# Side-chain swaps in a nanobody against a bacterial transcriptional activator domain-containing protein

The target is a bacterial transcriptional activator domain-containing protein from Actinomycetes.

Target sequence: MLALYDLLYRVEPSPVVALNRVVAVAEVHGASAALEVLDGLAADPRLARQHRLHAVRAHLSERVGDLGGAREDYTEAAARSSNETERSYLLEQEARIAARMDQHPTGVGAQRRTS

Starting nanobody, numbered sequentially along the chain: QVQLVESVGGLVQPGDSLRLSCAASGPNFNPIGMAWFRQVPGKEREFVSHINRSGRTRYADSVEGRFTISRDSAKRTVYLQMNTLAPEDTAAYYCAAKLRPNIFFAEAEDYDSWGQGTLVTVSS

Predicted starting complex, target first:
Amino acid sequence: MLALYDLLYRVEPSPVVALNRVVAVAEVHGASAALEVLDGLAADPRLARQHRLHAVRAHLSERVGDLGGAREDYTEAAARSSNETERSYLLEQEARIAARMDQHPTGVGAQRRTS
Amino acid sequence: QVQLVESVGGLVQPGDSLRLSCAASGPNFNPIGMAWFRQVPGKEREFVSHINRSGRTRYADSVEGRFTISRDSAKRTVYLQMNTLAPEDTAAYYCAAKLRPNIFFAEAEDYDSWGQGTLVTVSS
């Protein structure tokens, strides 16, 4: 699977193939490795303009425990999406993460107050 | 060579129900997700419903509450139960399979294998 996407990307480096490869990297090497690959791709203007880059990063950020970053990226992906069903799905993911954070607040956010 | 074959559609009256099936044939068929799309002539294929490998379902807003996607993994078959049909549901319905890793589901480009399509006509 990953080897197939590596080959496809060398032959035809398109935004669709590049993002699918990142997801395949996450399946084989984990979300942290995939985020490194995605960061390298974020400099490409075609990928940086697509809402799907934000959605892939949100998905990976959640897997590594960065819930705040994931929420920001889901919101950004939804704002850029022209597909109503996909936009609804992305907002649903943001809301799911937000609800989990509100029900299980860590000490970090509450402890930022000096009082 | 994976092949997807939809059941015969039909001509129905407004308010009727119809169930479509899509059978997969071919070696090594192990999709990440299955979907139904529909197309009115002169328009692009429109997302209808998706079911992933774990059984989680998604629906277009226009069909949610009326249509139900399901699957029978033993028979390698996905179904679309369409209730309360209206003239705006008239379209060619296509079964599709997502074979490559992809977290998206709502665009035709997200799918790697397609059926031939089957016509559903809801008279006005």

All structures and binding effects here are model predictions, and experiments might show something different.

## Trial 1: I103H and E107Y

With I103H and E107Y in its CDR3 loop, the nanobody ranks far worse than the start, which remains the parent sequence. Binder Ile103 originally rests against target Val56 and His59, while binder Glu107 hydrogen-bonds to target Asn83. The variant has no reliable placement. A polar histidine may suit that helical surface poorly, but either swap could be responsible.

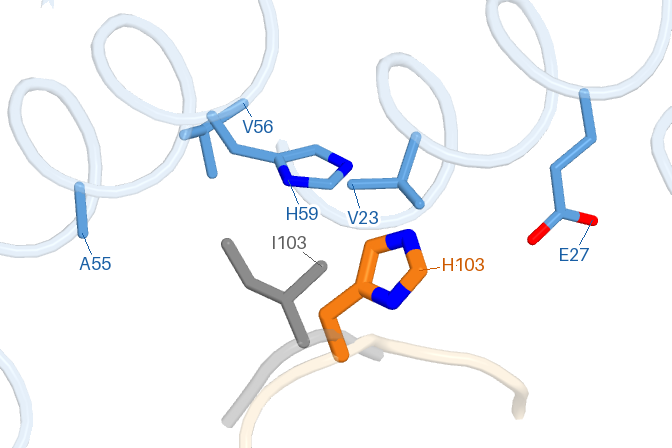
I103H near target Val56 and His59, with the old side chain gray, the new one orange and target residues blue. These views use one predicted model apiece and draw its polar contacts as dashes; the description keeps to bonds found in a majority of the models.

## Trial 2: R100Q and A106V

The CDR3 swaps R100Q and A106V are computed to be favorable together. Binder Arg100 leans on target Tyr5, which glutamine only grazes. Binder Ala106 touches target Thr85 and makes a backbone hydrogen bond to Asn83, whereas valine fits against Asn83, Thr85 and Glu86.

Broader packing may outweigh the hydrogen bonds to target Asn83 lost from binder positions 106 and 107, though neither swap is tested alone. Both enter the parent sequence.

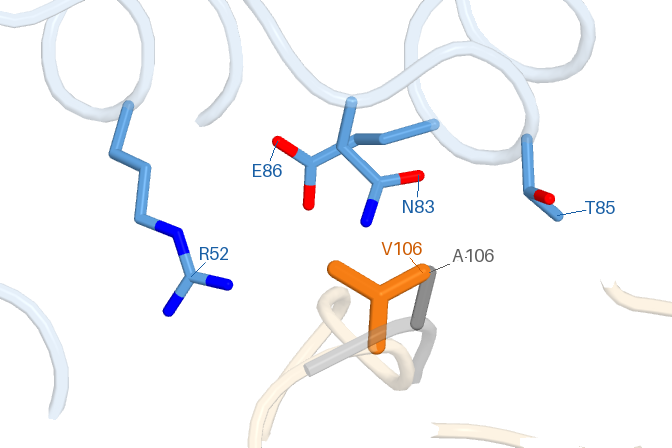
A106V beside target Asn83, Thr85 and Glu86.

## Trial 3: P101N and F104W

Combining P101N and F104W in CDR3 gives a much poorer predicted binder. In the parent sequence, Pro101 lies against target Val23, Ala24 and Glu27, and binder Phe104 meets target Arg52, Ala55 and Val56. The variant's position is uncertain, perhaps because removing proline loosens the loop or because tryptophan is too bulky.

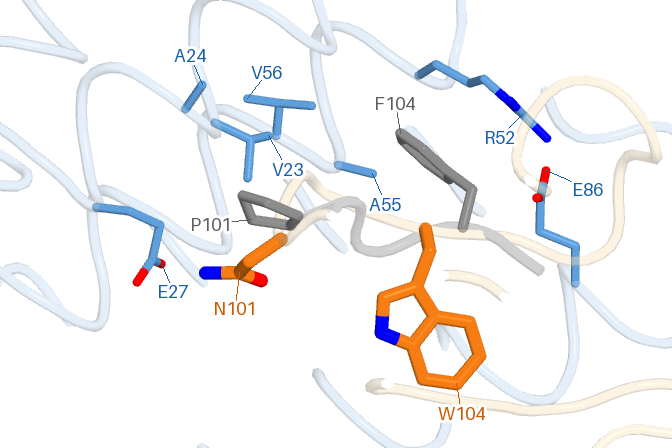
P101N and F104W overlaid on the parent's pose, near target Val23, Glu27, Arg52 and Val56.

## Trial 4: N102H

N102H, also in CDR3, scores far below the parent sequence. Binder Asn102 only brushes target Asn20 and Val23, yet histidine leaves the complex without a dependable arrangement. Such light contacts do not explain the result, although the ring may lack room.

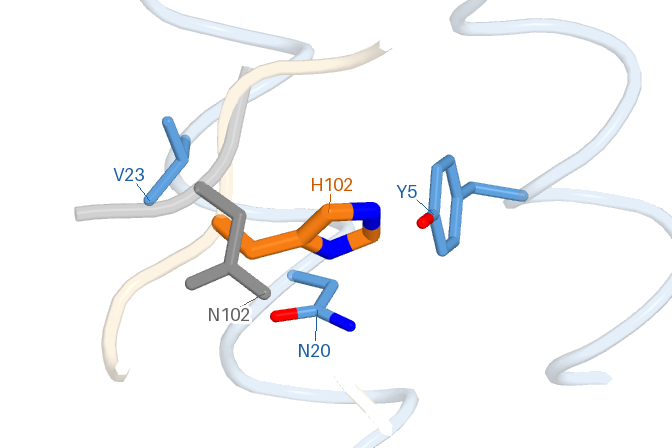
N102H overlaid on the parent's pose, with target Tyr5, Asn20 and Val23.

## Trial 5: Y59P

The CDR2 swap Y59P ranks higher and joins the parent sequence. Binder residue 59 makes a backbone hydrogen bond to target Thr85 both before and after, so the contacts offer no explanation. Proline may help by restricting the backbone to a suitable shape.

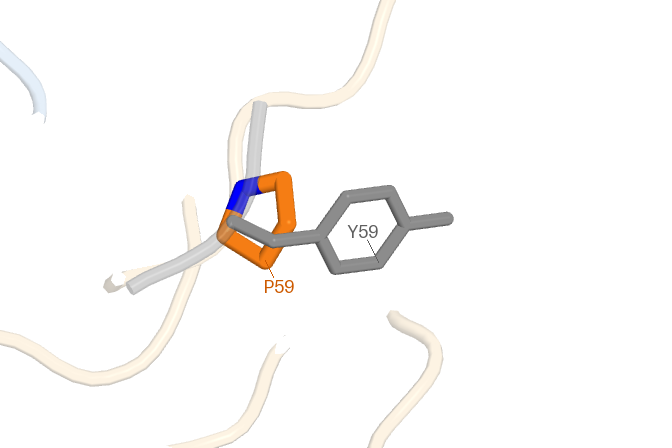
Y59P, with no target residue close enough to be drawn.

## Trial 6: N102S and F104Y

Together, N102S and F104Y are computed to be strongly unfavorable. Binder Asn102 sits against target Asn20 in the parent, and binder Phe104 against target Arg52, Ala55 and Val56. No trustworthy binding mode emerges after the swaps. Burying a tyrosine hydroxyl on this largely nonpolar patch could be costly, but the trial cannot separate that from the effect of serine.

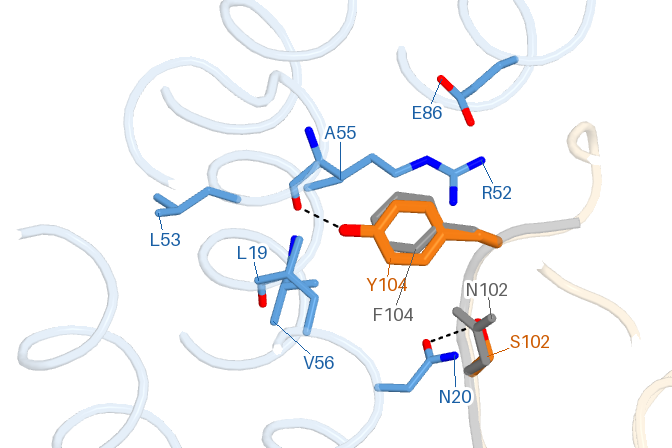
N102S and F104Y among target Asn20, Arg52, Ala55 and Val56.

## Trial 7: F105Y

On its own, the CDR3 swap F105Y ranks far lower than the parent sequence. Binder Phe105 presses against target Thr85 and Tyr89, and one added hydroxyl is enough to make the nanobody's placement unreliable. The site probably lacks either the space or a hydrogen-bond partner for a polar ring tip.

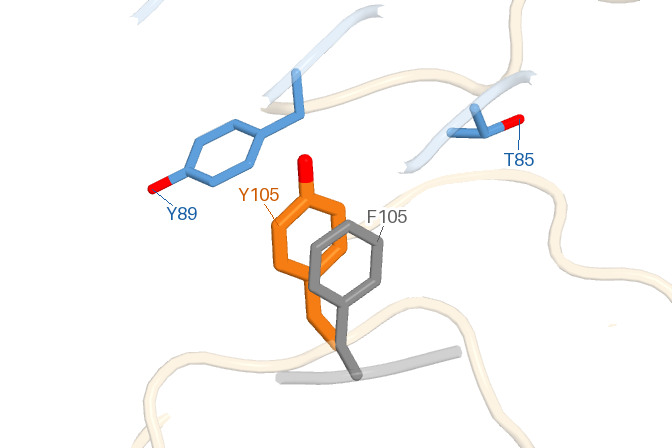
F105Y next to target Thr85 and Tyr89.

## Trial 8: N102S and D110V

Pairing N102S with D110V in CDR3 yields a better predicted binder, and both swaps are carried forward. Binder Ser102 hydrogen-bonds to target Asn20, where asparagine simply made contact. Binder position 110 gives up its salt bridge to target Arg52, and the new valine settles against Asn20.

Nearby, binder Phe104 trades contact with target Ala55 for Leu19, and binder Glu107 gains packing against target Val16 and Arg52. This reseating may repay the lost salt bridge, though the credit cannot be divided. Serine's acceptance here also suggests that F104Y is the main liability in trial 6.

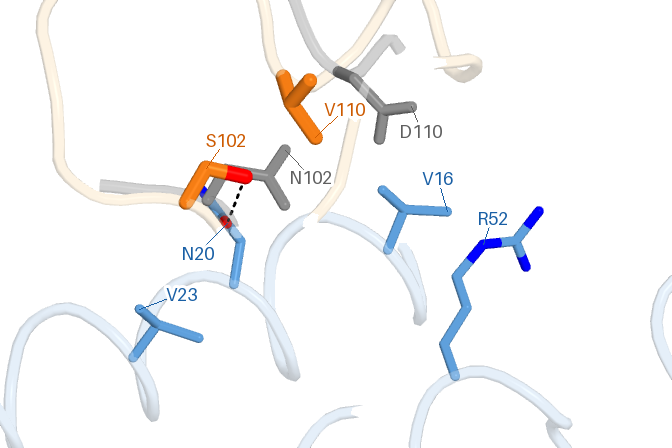
N102S and D110V with target Val16, Asn20, Val23 and Arg52.

## Trial 9: P59R and E107Q

The variant carrying P59R and E107Q scores below the new parent sequence. Binder Arg59 keeps the backbone hydrogen bond to target Thr85. Binder Gln107 still touches target Val16 and Arg52, and replaces a like-charge approach to Glu86 with a hydrogen bond, but it forfeits glutamate's salt bridge to Arg52. Losing that charge pair, proline's rigidity or both may account for the decline.

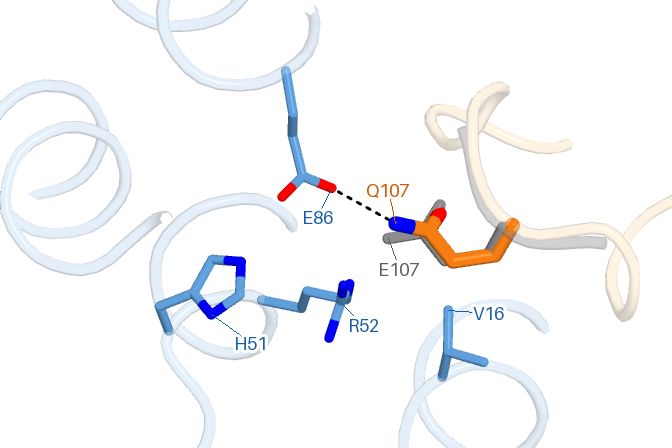
E107Q near target Val16, Arg52 and Glu86.

## Trial 10: V106N

V106N is computed to be highly unfavorable. Binder Val106 fits against target Asn83 and Glu86, which asparagine scarcely reaches. Binder Phe47 and Pro59 also lose their contacts with target Thr85, which instead takes a backbone hydrogen bond with binder Asp61, and binder Glu109 shifts from target Val16 to Val17. A compact nonpolar branch at 106 appears to keep the wider interface seated, even though its neighbors are polar.

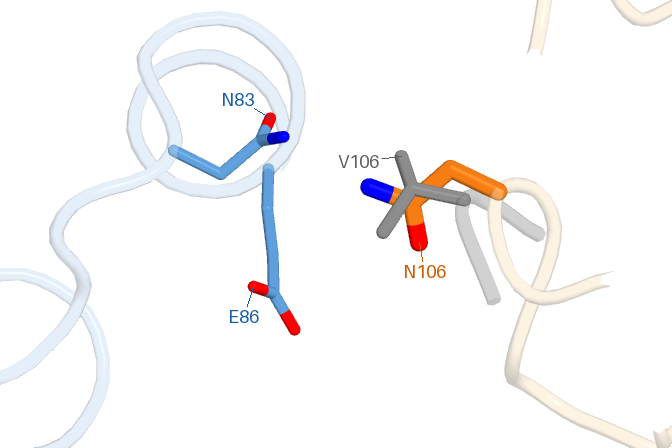
V106N beside target Asn83 and Glu86.

## Trial 11: R56T and F104M

With R56T in CDR2 and F104M in CDR3, the design ranks worse than the parent sequence. Binder Arg56 forms a salt bridge with target Glu92, while threonine finds no lasting partner. Binder Met104 retains the ring's contacts with target Leu19, Asn20 and Arg52 but misses Val56. Either loss could matter, and a flexible methionine plausibly covers this patch less well than a flat ring.

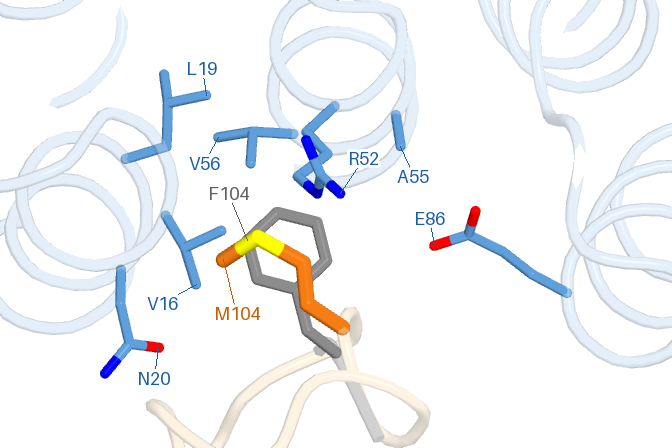
F104M among target Leu19, Asn20, Arg52 and Val56.

## Trial 12: R56N and E107D

R56N with E107D ranks about level with the parent sequence, which is retained. Binder Asn56 loses the salt bridge to target Glu92. Binder Asp107 keeps the salt bridge to target Arg52 and the contact with Val16, while binder Phe104 slips off target Leu19.

Unless the swaps offset each other, the bridge from position 56 seems dispensable. That makes F104M the likelier cause of the decline in trial 11.

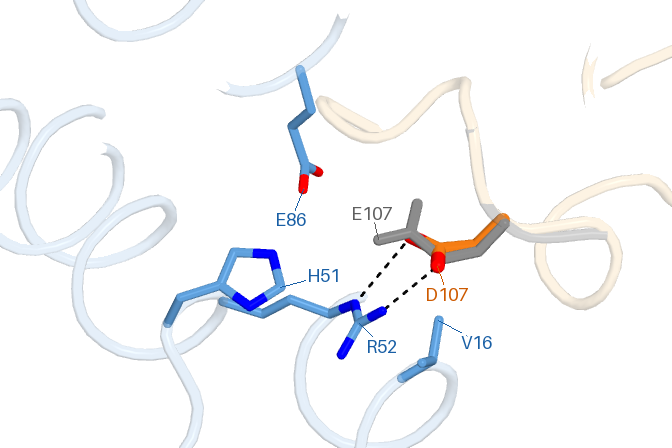
E107D near target Val16, Arg52 and Glu86.

## Trial 13: F105Y and V110F

A far poorer predicted binder results from F105Y plus V110F. The parent sets Phe105 against target Thr85 and Tyr89, and its Val110 against target Asn20, but the variant cannot be placed with any certainty. F105Y alone behaves similarly in trial 7, so little can be inferred about V110F.

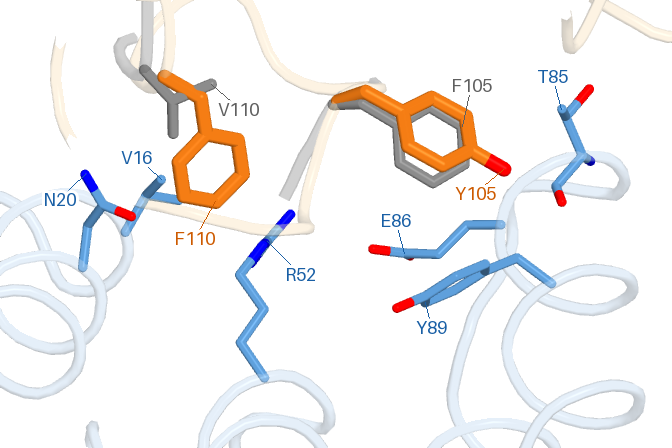
F105Y and V110F overlaid on the parent's pose, near target Asn20, Arg52, Thr85 and Tyr89.

## Trial 14: S102R and E109D

The CDR3 pair S102R and E109D ranks much lower than the parent sequence. Binder Arg102 touches target Asn20 without serine's hydrogen bond. Binder Glu109 hydrogen-bonds to target Ser14 and rests on Val16, whereas aspartate, one carbon shorter, holds neither.

Binder Ile103 also leaves target Val23, and binder Phe104 moves from target Leu19 to Ala55. Excess bulk at 102 and insufficient reach at 109 are both plausible causes.

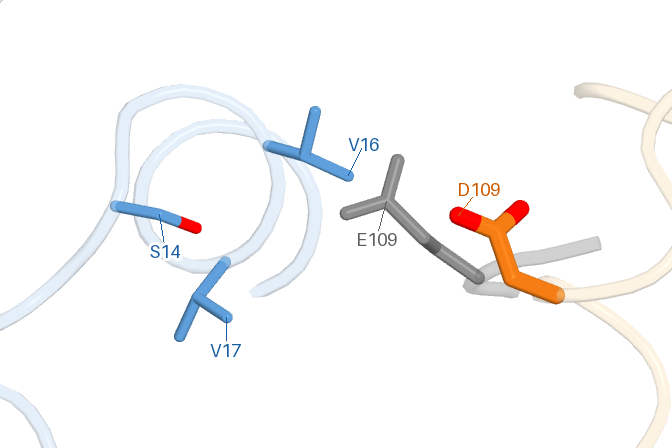
E109D with target Ser14, Val16 and Val17.

## Trial 15: V110Y

V110Y scores far below the parent sequence. Binder Tyr110 keeps valine's contact with target Asn20, adds Val16 and hydrogen-bonds to Arg52. However, binder Pro101 and Glu107 lose packing against target Ala24 and Arg52, respectively, and binder Phe104 again exchanges target Leu19 for Ala55. The large ring seems to gain its own contacts by displacing the rest of the loop.

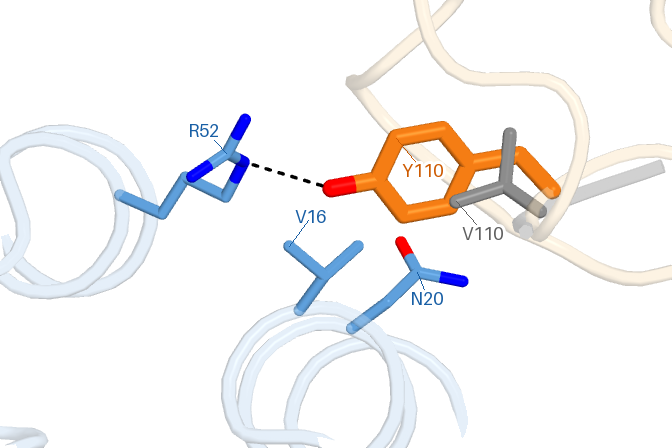
V110Y beside target Val16, Asn20 and Arg52.

## Trial 16: F104L and E107G

F104L combined with E107G is computed to be very unfavorable. Binder Phe104 spans target Leu19, Asn20, Arg52 and Val56, and binder Glu107 pairs with that same arginine. With the ring and the charge both gone, the binding geometry is unresolved. Reduced packing, the missing salt bridge and glycine's flexibility could each contribute.

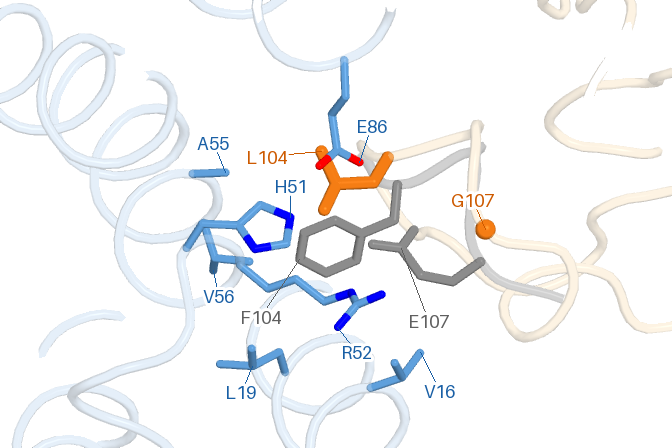
F104L and E107G near target Val16, Leu19, Arg52 and Val56.

## The resulting design: Y59P, R100Q, N102S, A106V and D110V

The best design comes from trial 8. It ranks far better than the start, and its interface is predicted with confidence.

Final sequence: QVQLVESVGGLVQPGDSLRLSCAASGPNFNPIGMAWFRQVPGKEREFVSHINRSGRTRPADSVEGRFTISRDSAKRTVYLQMNTLAPEDTAAYYCAAKLQPSIFFVEAEVYDSWGQGTLVTVSS

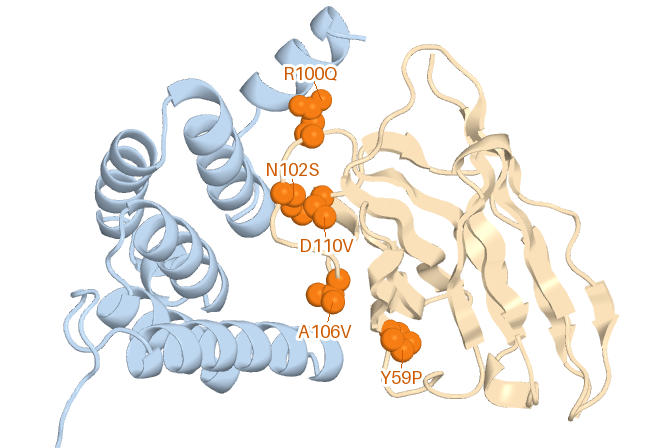
The final complex, with the target pale blue, the binder pale orange and side chains that differ from the start as orange spheres.

## What this target wants from a binder

The predictions favor a nonpolar CDR3 core laid across the target's helices. Binder Ile103 and Phe104 cover the surface around target Leu19, Val23 and Val56, with binder Pro101 alongside at target Ala24 and Glu27. Binder Phe105 and Val106 cover target Asn83, Thr85, Glu86 and Tyr89. Single swaps support these last two choices, while evidence for the others comes from pairs.

Around this core, the favored binder has a small hydrogen-bonding residue at 102 for target Asn20, an acid at 107 for target Arg52, a glutamate at 109 that reaches target Ser14, and a compact valine at 110. In CDR2, proline is preferred at 59. Binder Arg58 meets target Tyr89 and Glu92 but is untested, and binder Arg56 appears replaceable.

The predictions disfavor added polarity at binder positions 105 and 106, bulky side chains at 102 and 110, and probably any of the tested replacements for Phe104. They also suggest that extra contacts at one position are worth little if they unseat the rest of the loop.